The target is a CBS domain-containing protein from Actinomycetes: MRARDLAVPFPTITVATSVLEAARLLAGHNLPGLIVVDAAGCPVTVLPGTQVLRLVIPGYCREDPTLARMIDEPSADMFLRGAEGRTVADLLPSERPEPPVVAPEATVLEVAAVMAQKRSPLVAVAPPRRPMVGGITLDALLDRMLAA

The starting binder is a nanobody, numbered sequentially along its chain: QVQLVESGGGSVQAGGSLRLSCAASGYTDSINTMGWFRQAPGKEREGVAALLTGGDMKYYADSVKGRFTVSLDNAKNTVYLQMNSLKPEDTALYYCAASEQYTLALSDPGVEWYWGQGTQVTVSA

Backbone model:
């Protein structure tokens, strides 16, 4: 069994996607993360769902979460609305580690190793520098490994 | 080149139903999303519903969720929009759209779409 056999169609975003739209996609489909592609459809990065949360909350809350206790419900809504004009591009670092991407011919063990090494619950499946052909979630990998 | 041809538009009374169809032809092997946008007079075009052609994931705008259903017949390369419980605010020109990207982010300006010519839906009070 190879990565292409586990891969399923998986929604992508671009660096132009608004931060709030990205958050709605995660929540609306219970996704563990998002796959970011370039204009050609080639994977650029994978954002675990917790990294998307870091994009929508103030920096001081990330450094000390107890500061969020000092912000009542209307203030939290204001922070979320403040993110409406921001895109994925605005929040990505200029230098990024190699994304969790596997070739279509990768083995199941290679997929698991990449997920573990990158600490990613999600990998994109794509030939080198070519459009994505699908995604593999940790849940899908474990389900396959545990199937009778 | 991908060609998209819509049909099924028309006039109905509020509470009624319509089913839109969109047949895709040409180089469709690389199409990974199909869906529907609409444009009311004086407003910007907005995403209504879409699906990934090879999977089960679908998108619905909040304004149509629970009332509209998008579906695909892969054998015919045809996407459908079943529109139930129609309201006057659903009146618009409805466009079929297709993309080579796996996108459910219909507002993303970084996504390129192929467009149909549109079919009019008019809902009277």

The site joins the target's P9 to T17 loop with helical residues E21, L25 and H29, and with M132 and V133. The nanobody covers P9 to P11, H29 and L31 with CDR2, while CDR3 runs from M132 past T12 to T17 and E21. All structures and binding outcomes here are computed predictions, with no assay behind them. Each variant is compared with the reference, the best design up to that point.

A105L enlarges a CDR3 alanine that rests against target E21. Predicted binding is improved, and the variant becomes the reference. The leucine keeps E21 and reaches target L25, and this added nonpolar contact probably outweighs the loss of backbone hydrogen bonds from binder L106 and S107 to E21, and of the bond from binder D108 to the target's T14 backbone.

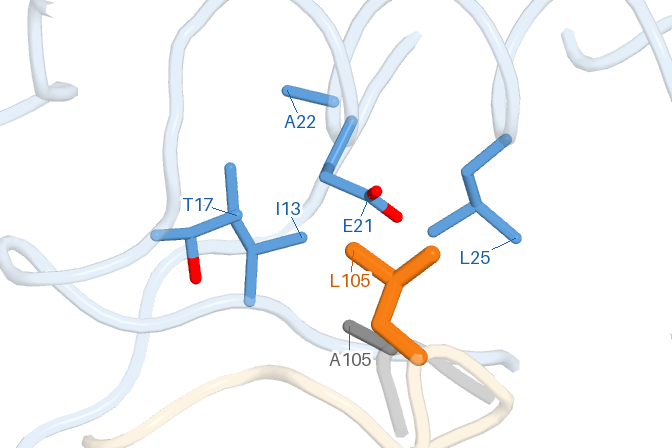
A105L beside target E21 and L25, with the old side chain in gray, the new one in orange and target residues in blue. The close-ups each come from a single predicted structure, whose polar contacts are dashed; the text counts only contacts that most of the models share.

Y102D and L104T change two CDR3 residues together. The tyrosine lies against target P9, M132 and V133 and hydrogen-bonds to T12 and the V133 backbone, while the leucine touches P11, L25 and H29. Computed binding goes down sharply, and no reliable complex emerges. Short polar side chains presumably cover this largely nonpolar surface poorly, though either replacement could be responsible.

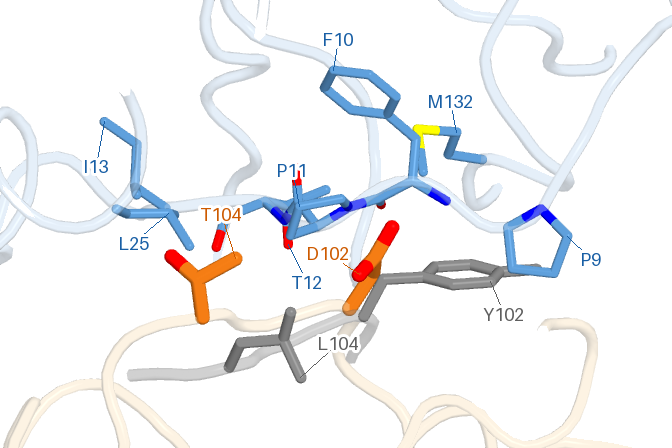
Y102D and L104T laid onto the reference pose, near target P9, P11, L25 and M132.

In CDR2, L52V shortens a leucine lying across target P9, F10 and P11. It comes with D108E, which lengthens a CDR3 aspartate hydrogen-bonded to target T17. The pair is predicted to be very damaging, and the binder's placement becomes uncertain. Both replacements preserve chemical character, which suggests that reach and shape matter at one or both positions.

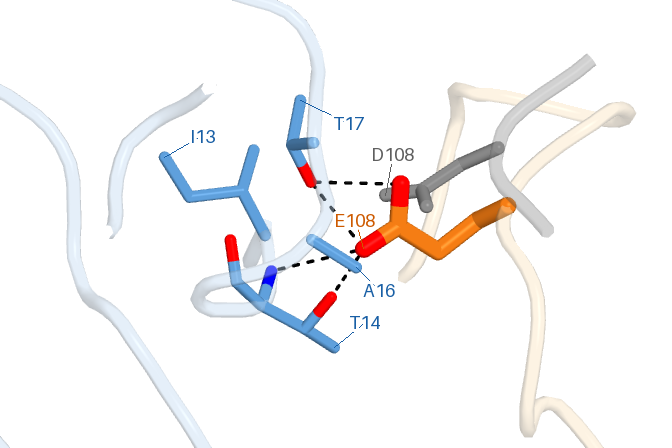
D108E near target T14, A16 and T17.

L52N makes the same leucine polar, and G54A adds a methyl group to a CDR2 glycine that grazes target P9. Predicted affinity is much lower, with no dependable binding geometry. An amide is a poor partner for proline and phenylalanine rings, but the alanine could also disturb the loop.

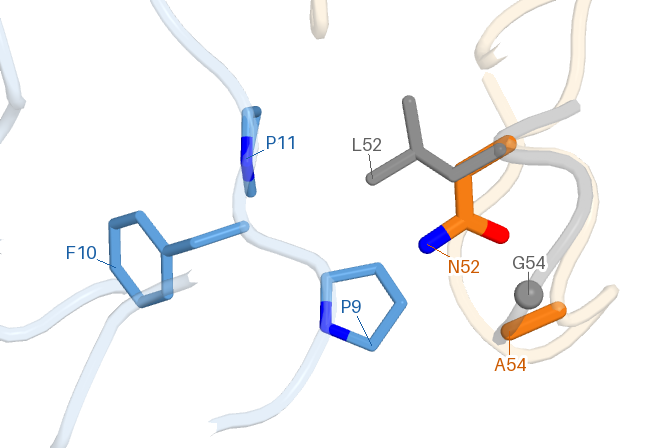
L52N and G54A beside target P9, F10 and P11.

D108E again alters the aspartate at target T17, now alongside P109F at a CDR3 proline that makes no lasting contact in this reference. Predicted binding is greatly reduced. The phenylalanine meets target A16, but the glutamate has no stable partner. The lost T17 hydrogen bond is a plausible cause, as is the removal of proline's restraint on the loop.

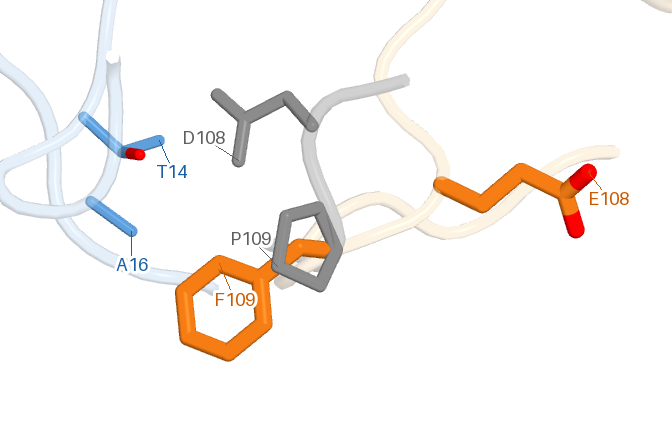
D108E and P109F near target T14 and A16, with the old binder laid onto the new pose.

Y102R alone replaces the tyrosine that sits among target P9, T12, M132 and V133. It is predicted to be strongly harmful. The arginine retains the hydrogen bonds to T12 and V133, adds one to the M132 backbone and touches F10, but it loses P9. Hydrogen bonds alone thus seem insufficient, and a flexible, charged chain probably fills this space less well than an aromatic ring.

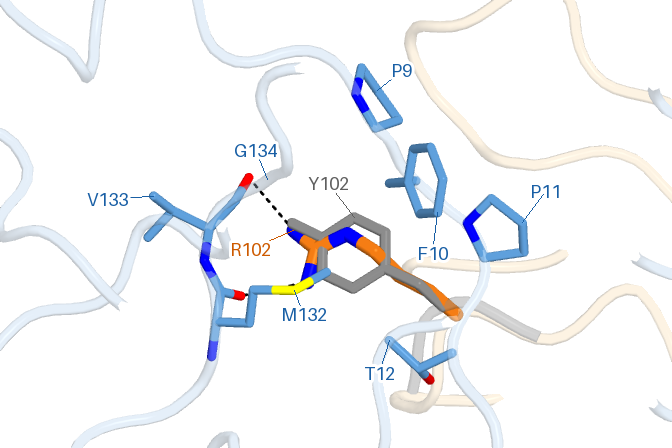
Y102R among target P9, F10, T12, M132 and V133.

T103V removes the hydroxyl from a CDR3 threonine that brushes target T12, while L105A restores the alanine in place of the leucine touching E21 and L25. Computed binding goes up, and both replacements are carried into the new reference. The valine has no steady partner, and the alanine touches only E21. Elsewhere, binder Q101 gains a hydrogen bond to the target's A39 backbone, and binder Y102 trades its nonpolar contact with V133 for F10 and P11. This design differs from the start only by T103V, so the valine accounts for the advance over that design, perhaps by settling the loop.

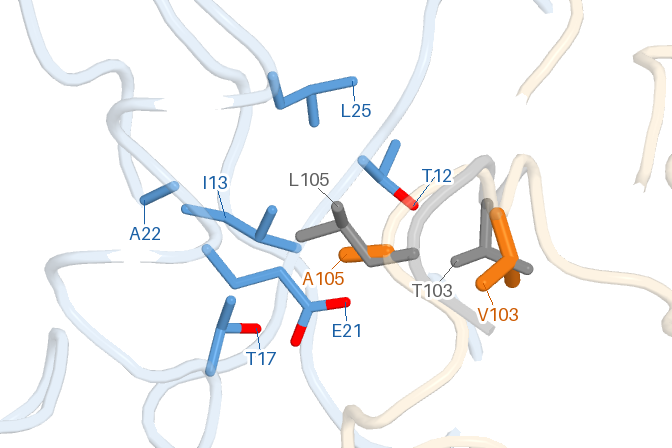
L105A and T103V near target T12, E21 and L25.

L104W puts a large ring in place of the leucine against target P11, L25 and H29, and A105L again enlarges the alanine at E21. Predicted affinity falls steeply, and the complex cannot be modelled with confidence. Since leucine at 105 fits in an earlier variant, crowding by the tryptophan is the likelier explanation, though it is not tested alone.

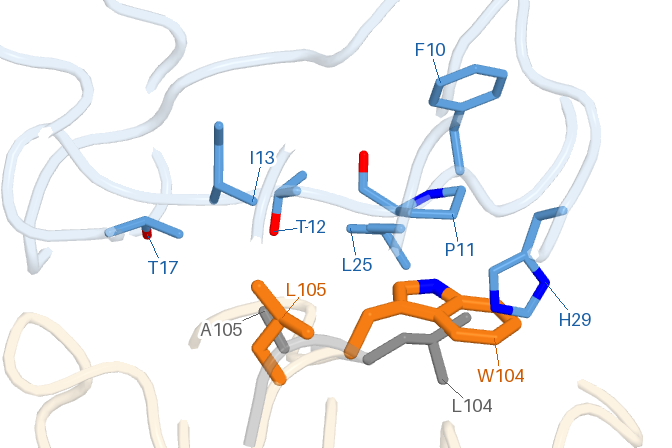
L104W and A105L near target P11, L25 and H29.

A105R and S107R bring positive charges to target E21, which touches the alanine and hydrogen-bonds with both the backbone and side chain of the CDR3 serine. The combination is predicted to be severely damaging, leaving no trustworthy pose. Opposite charges can attract, but two long side chains may not fit where the loop approaches the target so closely.

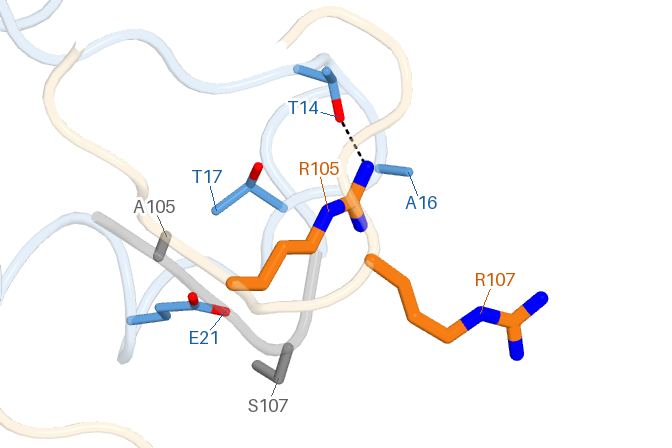
A105R and S107R near target T17 and E21.

Y102M exchanges the tyrosine, now in contact with target P9 through T12 and with M132, for a flexible nonpolar chain. Predicted binding is much reduced, and the binder finds no well-defined position. Hydrophobicity is apparently not enough without the flat ring, its hydroxyl, or both.

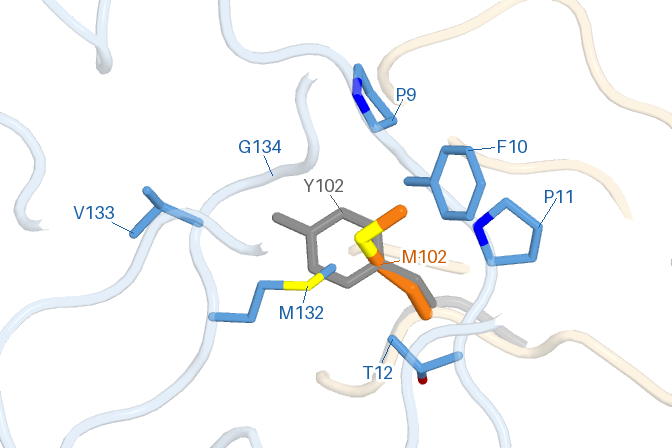
Y102M laid onto the reference pose, among target P9 to T12, M132 and V133.

Y102G removes the same side chain, along with its link to the target's V133 backbone. Computed binding drops a long way, and the pose is unresolved. Glycine could in principle still pair its backbone with target T12, but it probably leaves a gap and loosens the loop.

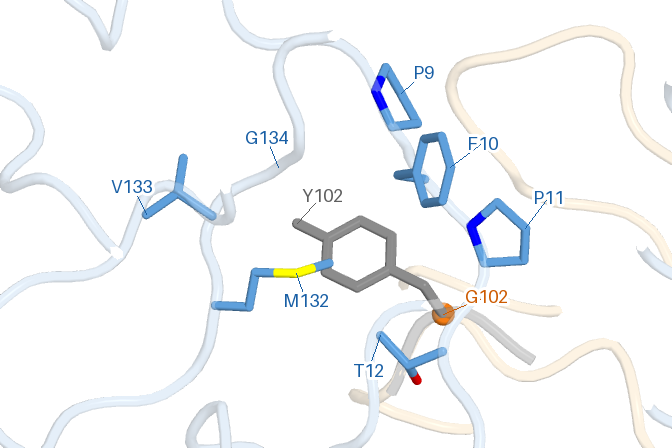
Y102G near target P9 to T12, M132 and V133.

G54I adds bulk at the glycine skimming target P9, and D108I replaces the aspartate that hydrogen-bonds to T14 and T17. Together they are predicted to be very harmful, and no convincing complex forms. An isoleucine side chain cannot make those bonds, and the replacement at 54 may also strain CDR2.

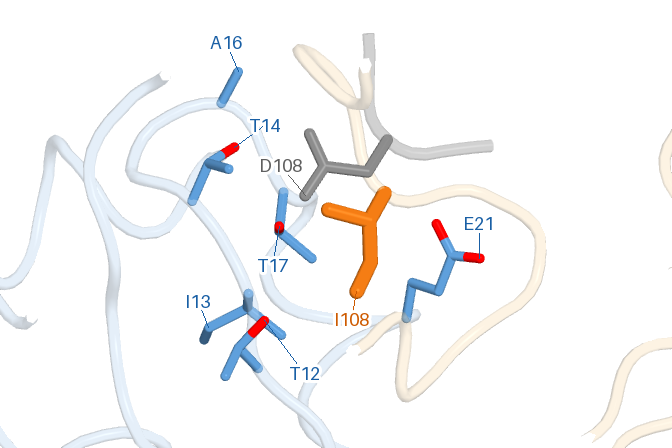
D108I laid onto the reference pose, near target T14, A16 and T17.

L106H changes a CDR3 leucine whose backbone hydrogen-bonds to target E21, and P109R changes the proline, which now rests on A16. Predicted affinity is far lower. The histidine only grazes E21, and the arginine holds no partner. Binder A105 also loses its contact with E21, binder S107 its backbone bond to E21, and binder D108 its bond to the T14 backbone, suggesting that this whole stretch shifts.

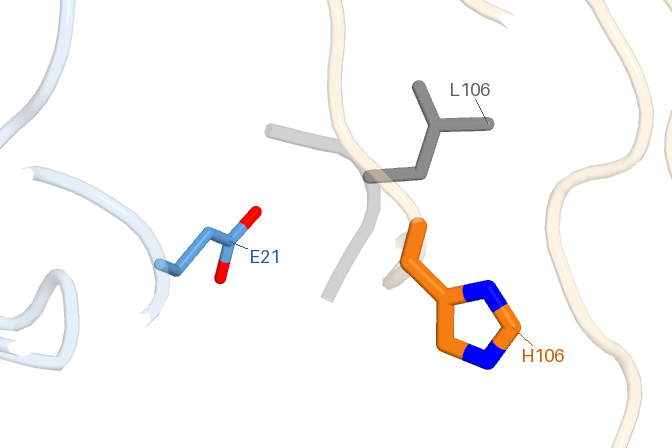
L106H beside target E21.

A105H alone introduces an imidazole ring at the alanine facing target E21. Computed binding goes down markedly, with no credible placement of the binder. A position that accepts alanine or leucine may be unable to house a rigid, polar ring.

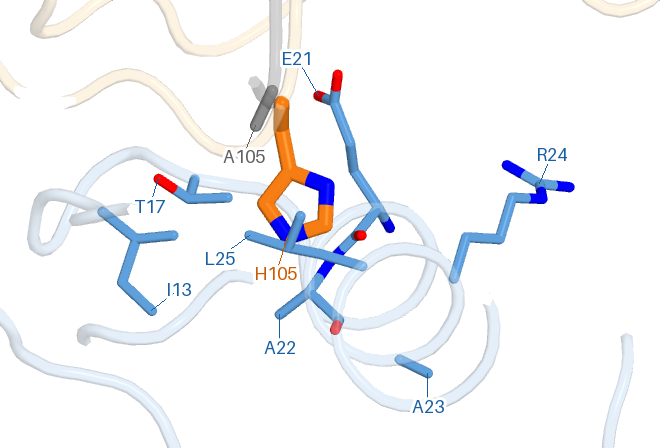
A105H laid onto the reference pose, near target E21, A22 and L25.

A105L returns at that alanine, paired with S107V at the serine hydrogen-bonded to target E21. Predicted binding is reduced. The leucine reaches target L25 as before, but the valine makes only glancing contact with E21. Binder L106 loses its bond to E21, binder D108 loses its bond to the T14 backbone, and binder Y102 exchanges nonpolar contact with P11 for V133. The added contact at L25 seems not to repay the polar losses, which now include the serine hydroxyl.

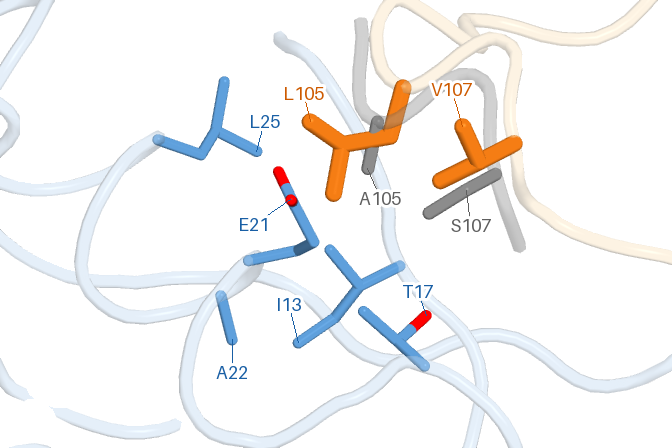
A105L and S107V near target T17, E21 and L25.

L52N, at the leucine over target P9 to P11, is combined with D108S, at the aspartate bonded to T14 and T17. The variant is predicted to be highly damaging, and its docking is uncertain. Serine can hydrogen-bond but may be too short to bridge both threonines, while asparagine again gives up nonpolar surface.

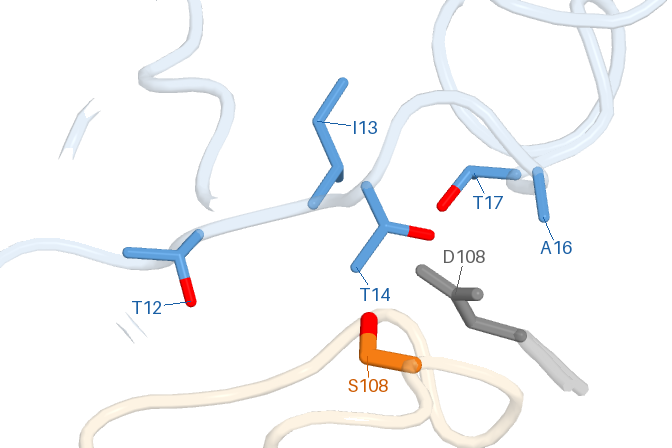
D108S near target T14, A16 and T17.

T28I alters a CDR1 threonine with no steady target contact, and Q101L replaces the CDR3 glutamine bonded to the target's A39 backbone. The pair is predicted to be advantageous, and the variant becomes the reference. The isoleucine likewise has no lasting partner, while the leucine gives up the hydrogen bond and lightly touches target T12, T14 and V37 through G41. Loose nonpolar cover may help there, but the contacts do not clearly explain the gain or assign it to either replacement.

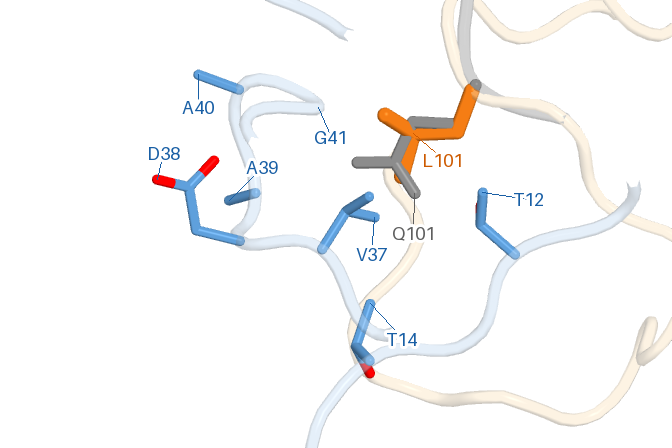
Q101L near target T12, T14 and V37 to G41.

L52V shortens the leucine on target P9 to P11, this time with D108P at the aspartate serving T14 and T17. Predicted affinity is much lower, and no reliable arrangement is found. Proline lacks the carboxylate and constrains the backbone, and valine may fall short of the target's rings.

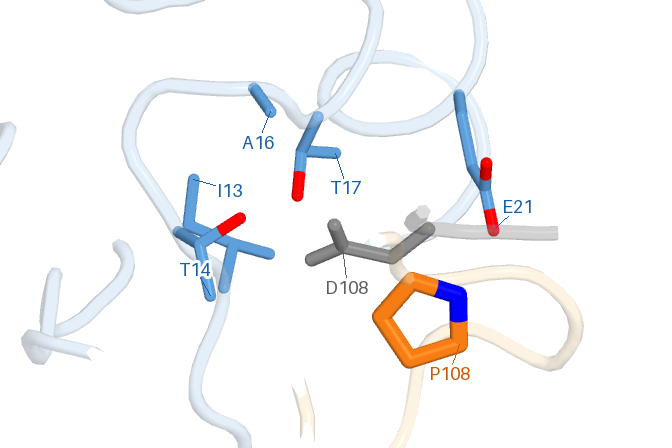
D108P near target T14, A16 and T17.

The best design overall carries T28I, Q101L and T103V: QVQLVESGGGSVQAGGSLRLSCAASGYIDSINTMGWFRQAPGKEREGVAALLTGGDMKYYADSVKGRFTVSLDNAKNTVYLQMNSLKPEDTALYYCAASELYVLALSDPGVEWYWGQGTQVTVSA

Its interface is modelled with confidence, and its predicted binding is greatly improved over the start. The main contacts are nearly the original ones, and none of the three new side chains makes a firm contact of its own.

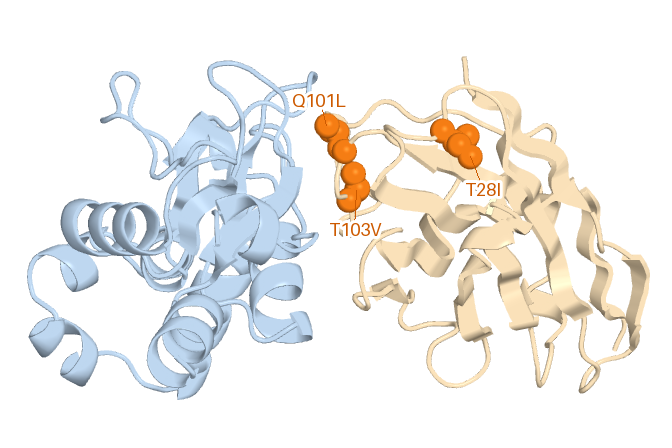
The final complex, with the target in pale blue, the binder in pale orange and the side chains that differ from the start as orange spheres.

The predictions favor a binder that covers the target's P9 to P11 patch with nonpolar groups and meets T14, T17 and E21 with short polar side chains and backbone. The clearest requirement is tyrosine at binder position 102, its ring against that patch and M132 and its backbone paired with target T12. Arginine, methionine and glycine each fall far short there. Leucines at binder positions 52 and 104, aspartate at 108, serine at 107 and proline at 109 are also best kept, although they are changed only in pairs. Binder M57 and K58, which meet target H29, remain untested. Position 105 suits alanine or, in some settings, leucine, while histidine there and paired arginines facing target E21 are to be avoided. The room for predicted gains lies at the margins of the interface, with valine at 103 and the pairing of leucine at 101 with isoleucine at 28.